User: The target is a DUF3024 domain-containing protein from Actinomycetes.

Target sequence: MKLANHEDIVQAIHDCREVVVEWRSQDDGGTIQRRRCAPMDYALSRRFHDQAPRYHFFDFESDSGWNHPLSLLSSQIERVEVLESTFDPAMFVTWDTRRSPWVLPRSTWGDHN

Starting nanobody, numbered sequentially like the target: QVKLQESGGGLVQPGGSLRLSCASSVPISTILPMGWYRQAPGKQRELVAGINVHDVTIYADSVKGRFTISRDDAKNTVFLQMNSLTTEDTAVYYCNAHKMEYVEEDEYWGQGTQVTVSS

Predicted starting complex, target first:
Amino acid sequence: MKLANHEDIVQAIHDCREVVVEWRSQDDGGTIQRRRCAPMDYALSRRFHDQAPRYHFFDFESDSGWNHPLSLLSSQIERVEVLESTFDPAMFVTWDTRRSPWVLPRSTWGDHN
Amino acid sequence: QVKLQESGGGLVQPGGSLRLSCASSVPISTILPMGWYRQAPGKQRELVAGINVHDVTIYADSVKGRFTISRDDAKNTVFLQMNSLTTEDTAVYYCNAHKMEYVEEDEYWGQGTQVTVSS
């Protein structure tokens, strides 16, 4: 199910706006986690075959020692807040974006204008 | 299809040095962050050193100041320089890499290279 501000997240992808993601982590006993991220897509998982789309983010604040993808069901998400700050997709997109099966549009990521 | 091949392990006396290499079948700029892990008998695999696409490095406390991770993009290789070795550094050392082609990340491991520090 889409978040109430789904369209703001779609626009943030196009505009390369950072977001703050707050979610309930099952691994941490249901504690609220909060991370600064780049929004990437709203799509089915390649790992889980439950037919449930996830919001995919690139997490700039991962505790594992460096930046990693973060993929969440909408039911796990408490809130996504779009920030004024921007990100550069080239910081983490190291492949040809035209070959990716992007669900949400992002004509600006290839150019990085 | 990412293949990682470690080399440079062996037997060395305490206080000695070794340089490990991890050769990649693809440009390493596409599979960062990369790192080195080690596993001693009876212990869990632990992070030793890592390097990301911006050359930010991290090290385990036990190796800080003695080990240095580096990369050579022209050779598709990541290195671990290990100095002032002790018997506590004896382990199989594994190269690790990450590839993100879309919104999810795949992890790759080499087969490992044995480092033995013994008199």

Model: All structures and effects on binding here are a model's predictions, presumably reasonable but not measured.

User: What does leucine in place of the binder's Ile58, in CDR2, do?

Model: Predicted binding is about the same, so the starting design remains the incumbent. Isoleucine rests against Gly65 and Trp66 in a target loop. Leucine, equally hydrophobic but branched differently, keeps only Trp66, which suggests the Gly65 contact matters little.

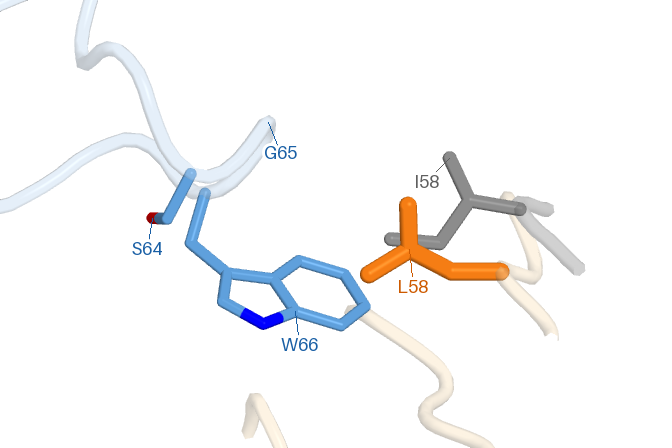
Leucine in place of Ile58 near the target's Gly65 and Trp66, with the old side chain gray, the new one orange and target residues blue. In every panel, a dashed line is a polar contact in that particular model; the text follows the consensus of the predictions, so the two can differ.

User: And tyrosine in place of His98, in CDR3?

Model: This is expected to enhance affinity, and Tyr98 joins the incumbent. Histidine makes no consistent contact, whereas tyrosine lies against the target's His68, on a strand. The binder's Glu105 also settles against His68. The larger ring probably helps cover that residue.

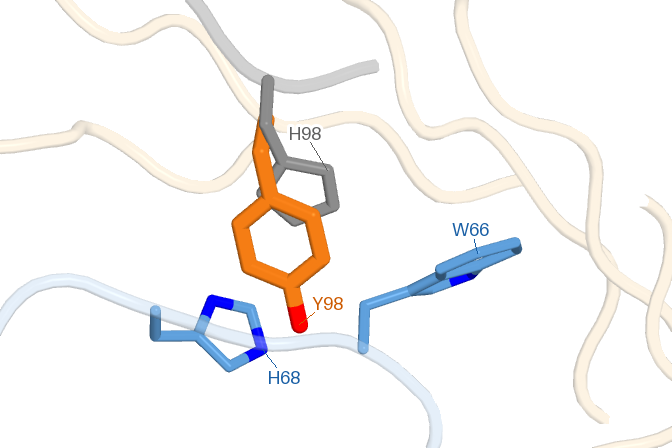
Tyrosine in place of His98, with the target's Trp66 and His68.

User: What about aspartate in place of Glu105, also in CDR3?

Model: Predicted binding is far weaker, and Glu105 stays. Glutamate hydrogen-bonds to the target's His68, touches His68 and Pro69, and bonds through its backbone to Arg47. Aspartate keeps the charge with one carbon less, but the model cannot place this variant reliably, so there are no new contacts to explain the loss.

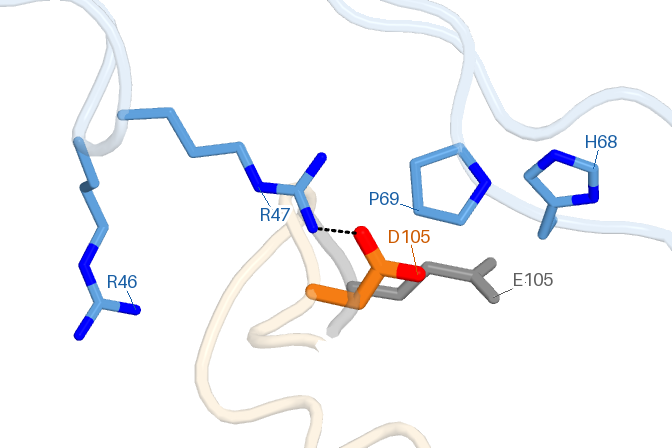
Aspartate in place of Glu105, with the target's Arg46, Arg47, His68 and Pro69.

User: Suppose valine goes in place of Ile58 and arginine in place of Glu104, in CDR3?

Model: By the model, the pair is far less likely to bind, and neither is kept. Glu104 hydrogen-bonds to the target's Ser45 and the backbone of Arg46, forms a salt bridge with Arg46, and touches His56. The variant has no dependable bound position. A positive charge beside the target's Arg46 and Arg47 is a plausible cause, but the smaller valine facing Trp66 could contribute too.

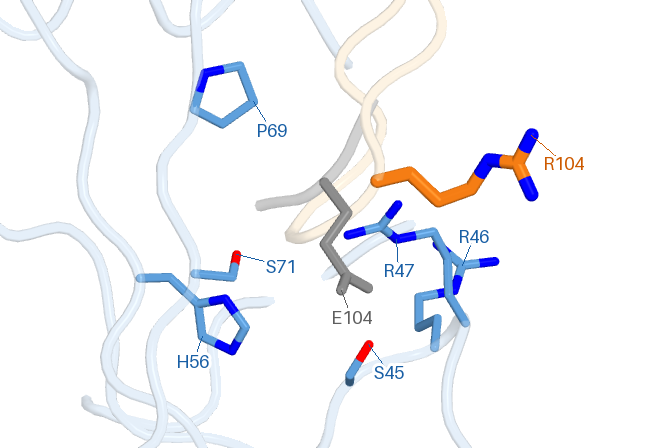
Arginine in place of Glu104, with the target's Ser45, Arg46, Arg47 and His56.

User: How does serine fare in place of Tyr98?

Model: It is expected to reduce affinity, so tyrosine stays. Serine loses the contact with the target's His68, presumably for lack of reach. The binder's Tyr102 also loses the target's Ala43, and the binder's Val103 loses the target's Trp102, so the ring may help seat the rest of CDR3.

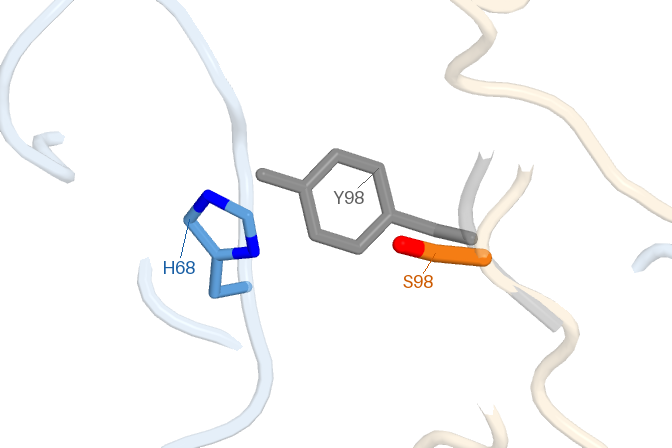
Serine in place of Tyr98, with the target's His68.

User: And leucine in place of Tyr102, in CDR3?

Model: Predicted binding is much weaker, leaving the incumbent unchanged. Tyrosine hydrogen-bonds to the target's Asp41 and the backbone of Pro101 while nestling against Ala43, Pro101 and Trp102. With leucine, the model finds no trustworthy complex. Leucine has neither a ring nor a hydroxyl, so hydrophobicity alone seems insufficient.

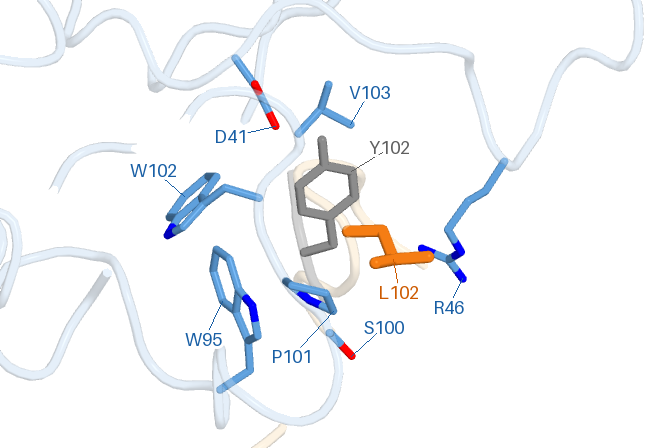
Leucine in place of Tyr102, with the target's Asp41, Pro101 and Trp102.

User: What happens with lysine in place of Ile58 and arginine in place of Tyr98?

Model: Together they are expected to reduce affinity, and both are dropped. Lysine touches the target's Gly65 but gives up Trp66. Arginine keeps contact with the target's His68 and adds a hydrogen bond to it, although the binder's Glu105 no longer lies against that ring. Either substitution could be responsible, and the added bond evidently does not compensate.

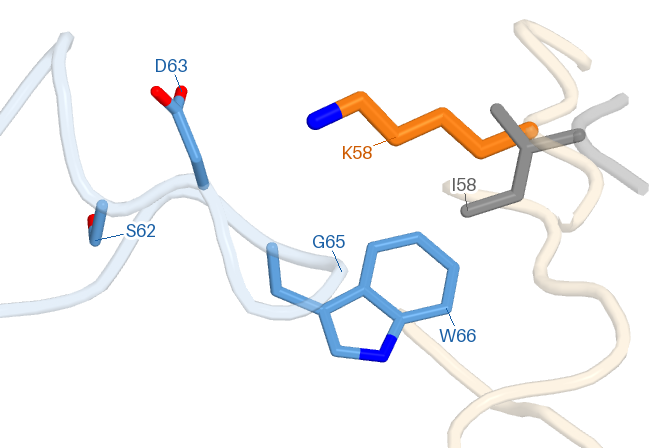
Lysine in place of Ile58, with the target's Asp63, Gly65 and Trp66.

User: What about arginine in place of Val56, in CDR2?

Model: The model makes this variant less likely to bind, so valine stays. Valine only grazes the target's Trp66, and arginine finds no lasting partner. So small a change in contacts does not explain the result.

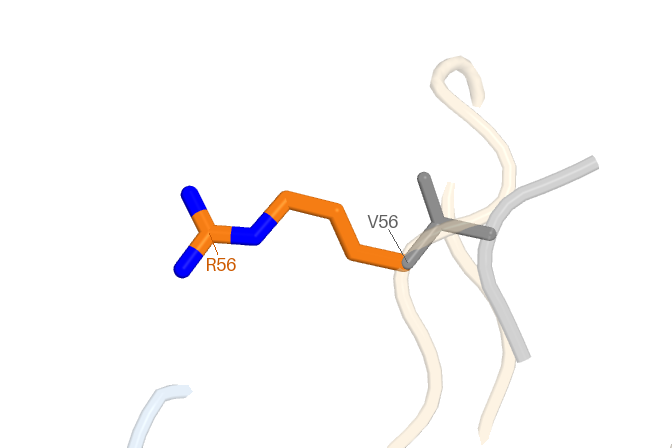
Arginine in place of Val56, with no target residue close enough to be drawn.

User: Is there an effect from phenylalanine in place of the binder's Val103, in CDR3?

Model: Predicted binding is weaker, and the incumbent holds. Valine fits against the target's Met40, His56 and Trp102. Phenylalanine keeps His56 but trades the other two for Asp41 and Ala43, while the binder's Tyr102 loses Ala43. The ring appears too bulky for valine's niche and may crowd its neighbour.

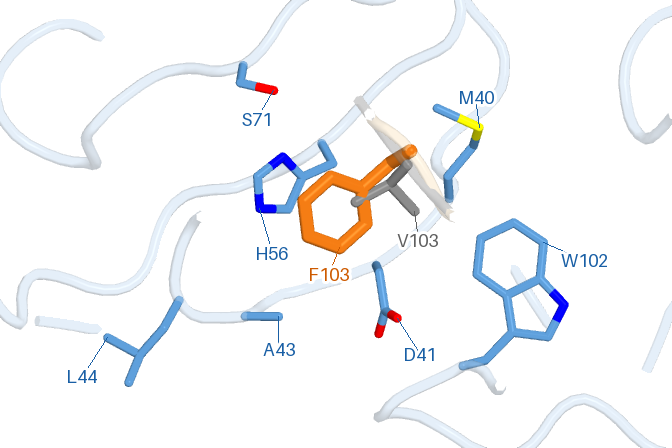
Phenylalanine in place of Val103, with the target's Met40, Asp41, Ala43, His56 and Trp102.

User: And histidine in place of Glu105?

Model: Affinity is expected to fall, so it is not kept. Histidine retains the backbone bond to the target's Arg47 and the contact with Pro69, but loses His68, hydrogen bond included. The binder's Met100 also loses the target's Met40, and the binder's Tyr102 lets go of the target's Pro101. A carboxylate may be the better partner for His68.

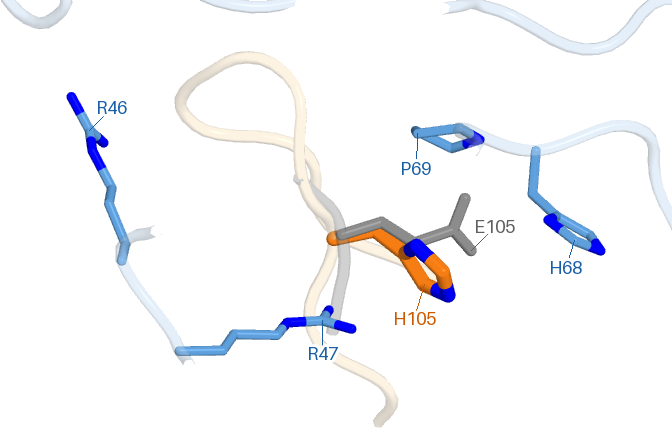
Histidine in place of Glu105, with the target's Arg47, His68 and Pro69.

User: What does lysine do in place of Tyr102?

Model: It makes the binder far less likely to bind, by the model, and tyrosine stays. Lysine lies against the target's Arg46 and Ser100, abandoning both of tyrosine's hydrogen bonds and its contacts with Ala43, Pro101 and Trp102. The binder's Met100 also loses the target's Phe58. Taken with leucine, this suggests a site suited to an aromatic ring that can hydrogen-bond.

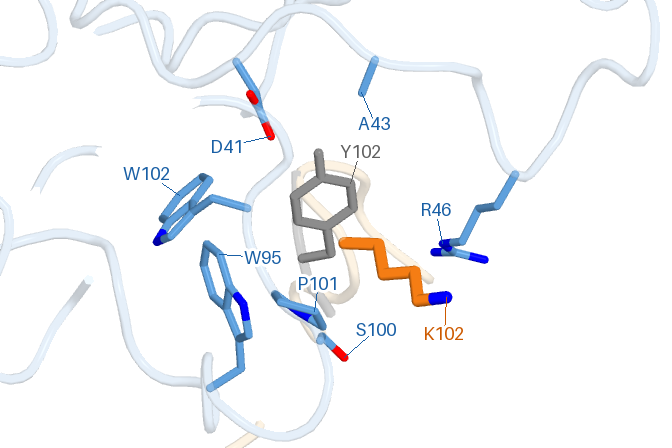
Lysine in place of Tyr102, with the target's Asp41, Arg46, Ser100, Pro101 and Trp102.

User: How about threonine in place of Pro33, in CDR1, with asparagine in place of His54, in CDR2?

Model: Predicted binding is stronger, and both enter the incumbent. Threonine touches the target's Trp66, as proline does. Where histidine merely brushes the target's Ala90, asparagine sits against Met91 in the same helix and hydrogen-bonds to its backbone. The binder's Leu32 also gains contact with the target's Phe58. The new bond or a more adaptable CDR1 could explain the gain, but neither substitution is tested alone.

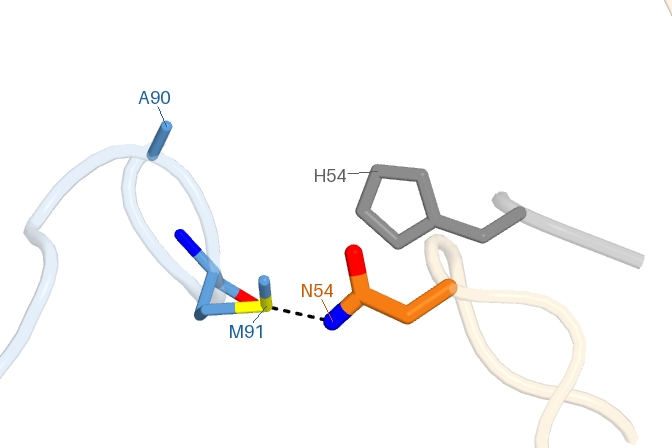
Asparagine in place of His54, with the target's Ala90 and Met91.

User: And histidine in place of Val53, in CDR2?

Model: Expected affinity hardly changes, and valine stays. Both side chains touch Thr94 in a target loop, though with histidine the binder's Asn54 no longer rests against the target's Met91. The larger, more polar ring seems tolerated without adding a partner.

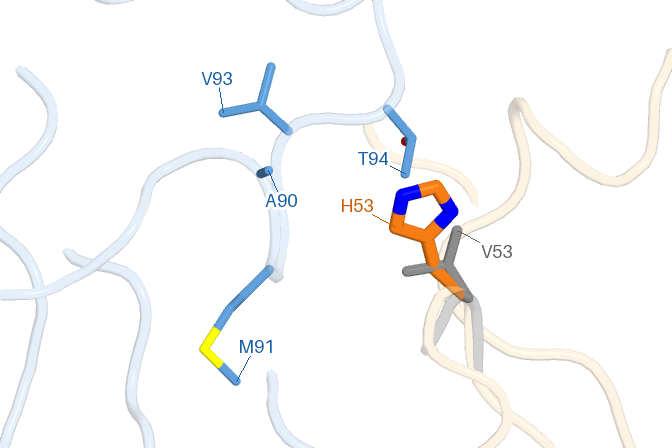
Histidine in place of Val53, with the target's Met91 and Thr94.

User: What of glutamine in place of Tyr98 with phenylalanine in place of Met100, both in CDR3?

Model: The combination is expected to reduce affinity and is set aside. Glutamine loses the target's His68. Phenylalanine keeps methionine's contacts with the target's Met40, Phe58, Pro69 and Trp95 and adds Phe92, while the binder's Glu101 gains Trp95. However, the binder's Asn54, Val103 and Glu105 each lose a contact. The serine trial makes losing Tyr98 a plausible cause, but phenylalanine's own effect is unknown.

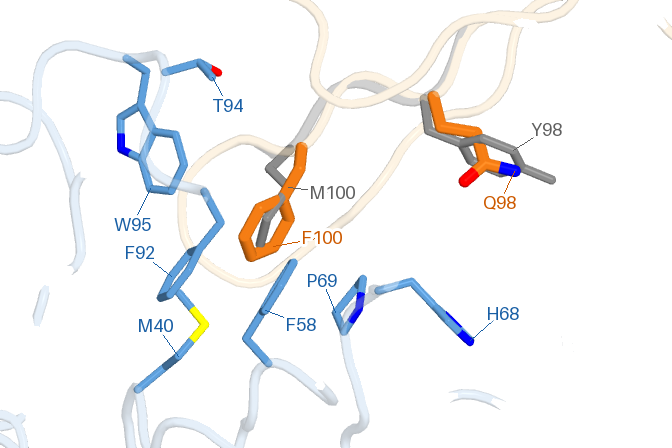
Phenylalanine in place of Met100 and glutamine in place of Tyr98, with the target's Met40, Phe58, His68, Phe92 and Trp95.

User: How does asparagine do in place of Leu32, in CDR1?

Model: Predicted binding is essentially level, so the incumbent keeps leucine. Leucine leans on the target's Phe58 and Phe92, whereas asparagine hydrogen-bonds to the backbone of Phe92. The polar bond may roughly offset the lost hydrophobic contact.

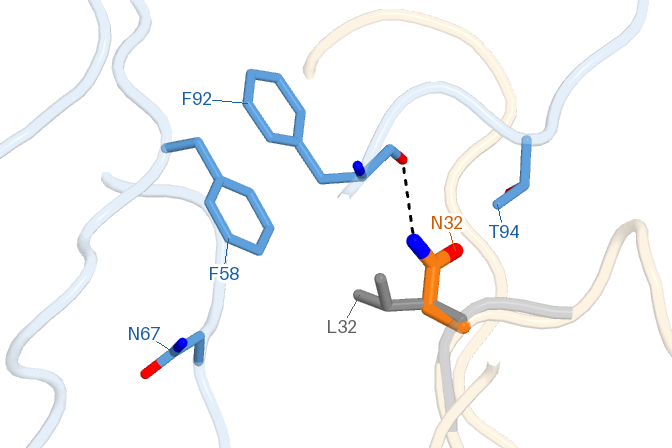
Asparagine in place of Leu32, with the target's Phe58 and Phe92.

User: What about aspartate in place of Glu105 on the current incumbent?

Model: Here it is expected to enhance affinity, and Asp105 is carried forward. Aspartate keeps the hydrogen bonds to the target's Arg47 and His68 and the contact with Pro69, and it adds a salt bridge with Arg47. That probably outweighs looser packing against His68 and between the binder's Asn54 and the target's Met91. The same substitution fares far worse without Thr33 and Asn54, so its effect seems to depend on the background, though the contacts do not show why.

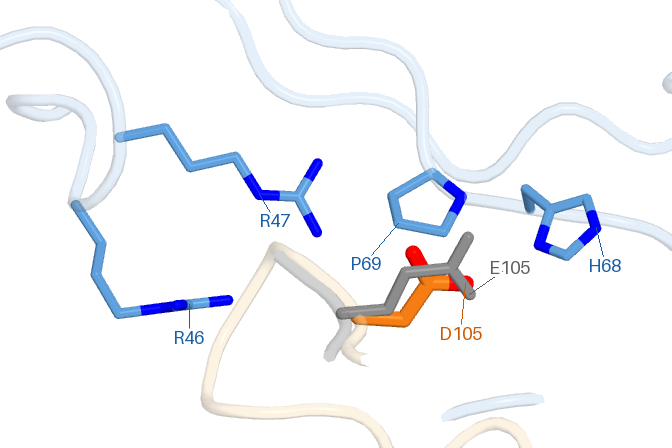
Aspartate in place of Glu105, with the target's Arg46, Arg47, His68 and Pro69.

User: And glycine in place of Thr57, in CDR2?

Model: By the model, it is about as likely to bind, and threonine stays. Neither residue makes sustained contact with the target, which fits the lack of change.

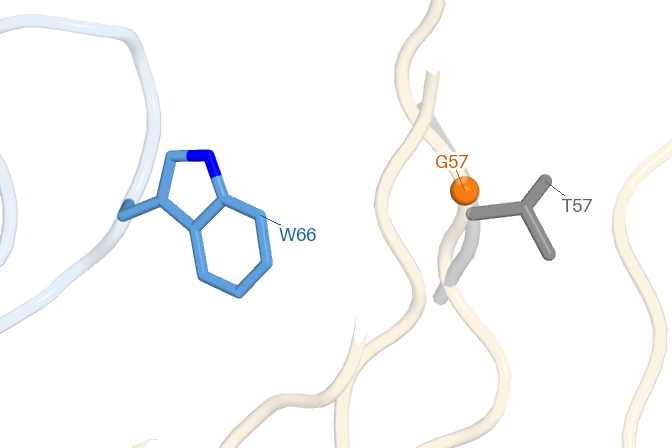
Glycine in place of Thr57, with the target's Trp66.

User: Which design is best overall?

Model: The one carrying Thr33, Asn54, Tyr98 and Asp105. Its predicted binding is far stronger than the starting design's, and the model is confident of its interface.

Final sequence: QVKLQESGGGLVQPGGSLRLSCASSVPISTILTMGWYRQAPGKQRELVAGINVNDVTIYADSVKGRFTISRDDAKNTVFLQMNSLTTEDTAVYYCNAYKMEYVEDDEYWGQGTQVTVSS

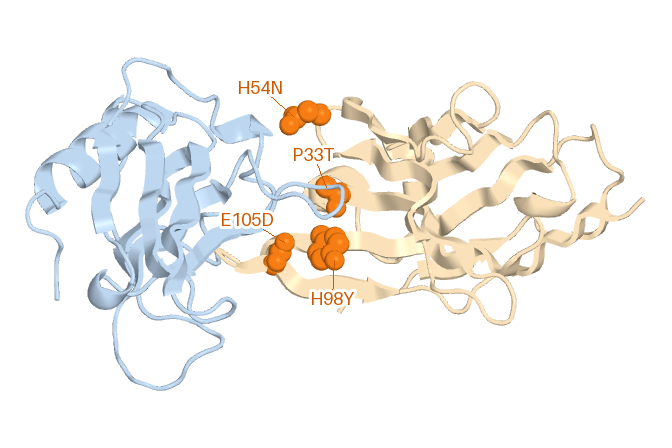
The whole final complex, with the target pale blue, the binder pale orange and side chains that differ from the start as orange spheres.

User: What does this target want from a binder?

Model: The predictions favor an interface carried by CDR3. They favor tyrosine at 98 against the target's His68, tyrosine at 102 bonding to its Asp41, and a compact hydrophobic residue at 103 against its Met40, His56 and Trp102. The binder's Met100 meets a hydrophobic patch of the target's Met40, Pro69 and Trp95. The binder's acidic Glu104, Asp105 and Asp106 complement the target's Arg46 and Arg47, although aspartate at 105 is favored only with Thr33 and Asn54 present.

That pair supports the interface from CDR1 and CDR2, touching the target's Trp66 and bonding to its Met91 backbone, respectively. Binder positions 32, 53, 57 and 58 each tolerate an alternative.

The predictions argue against replacing either tyrosine, or putting phenylalanine at 103, histidine at 105 or arginine at 56. Every variant that introduces lysine or arginine has weaker predicted binding, though some carry a second substitution.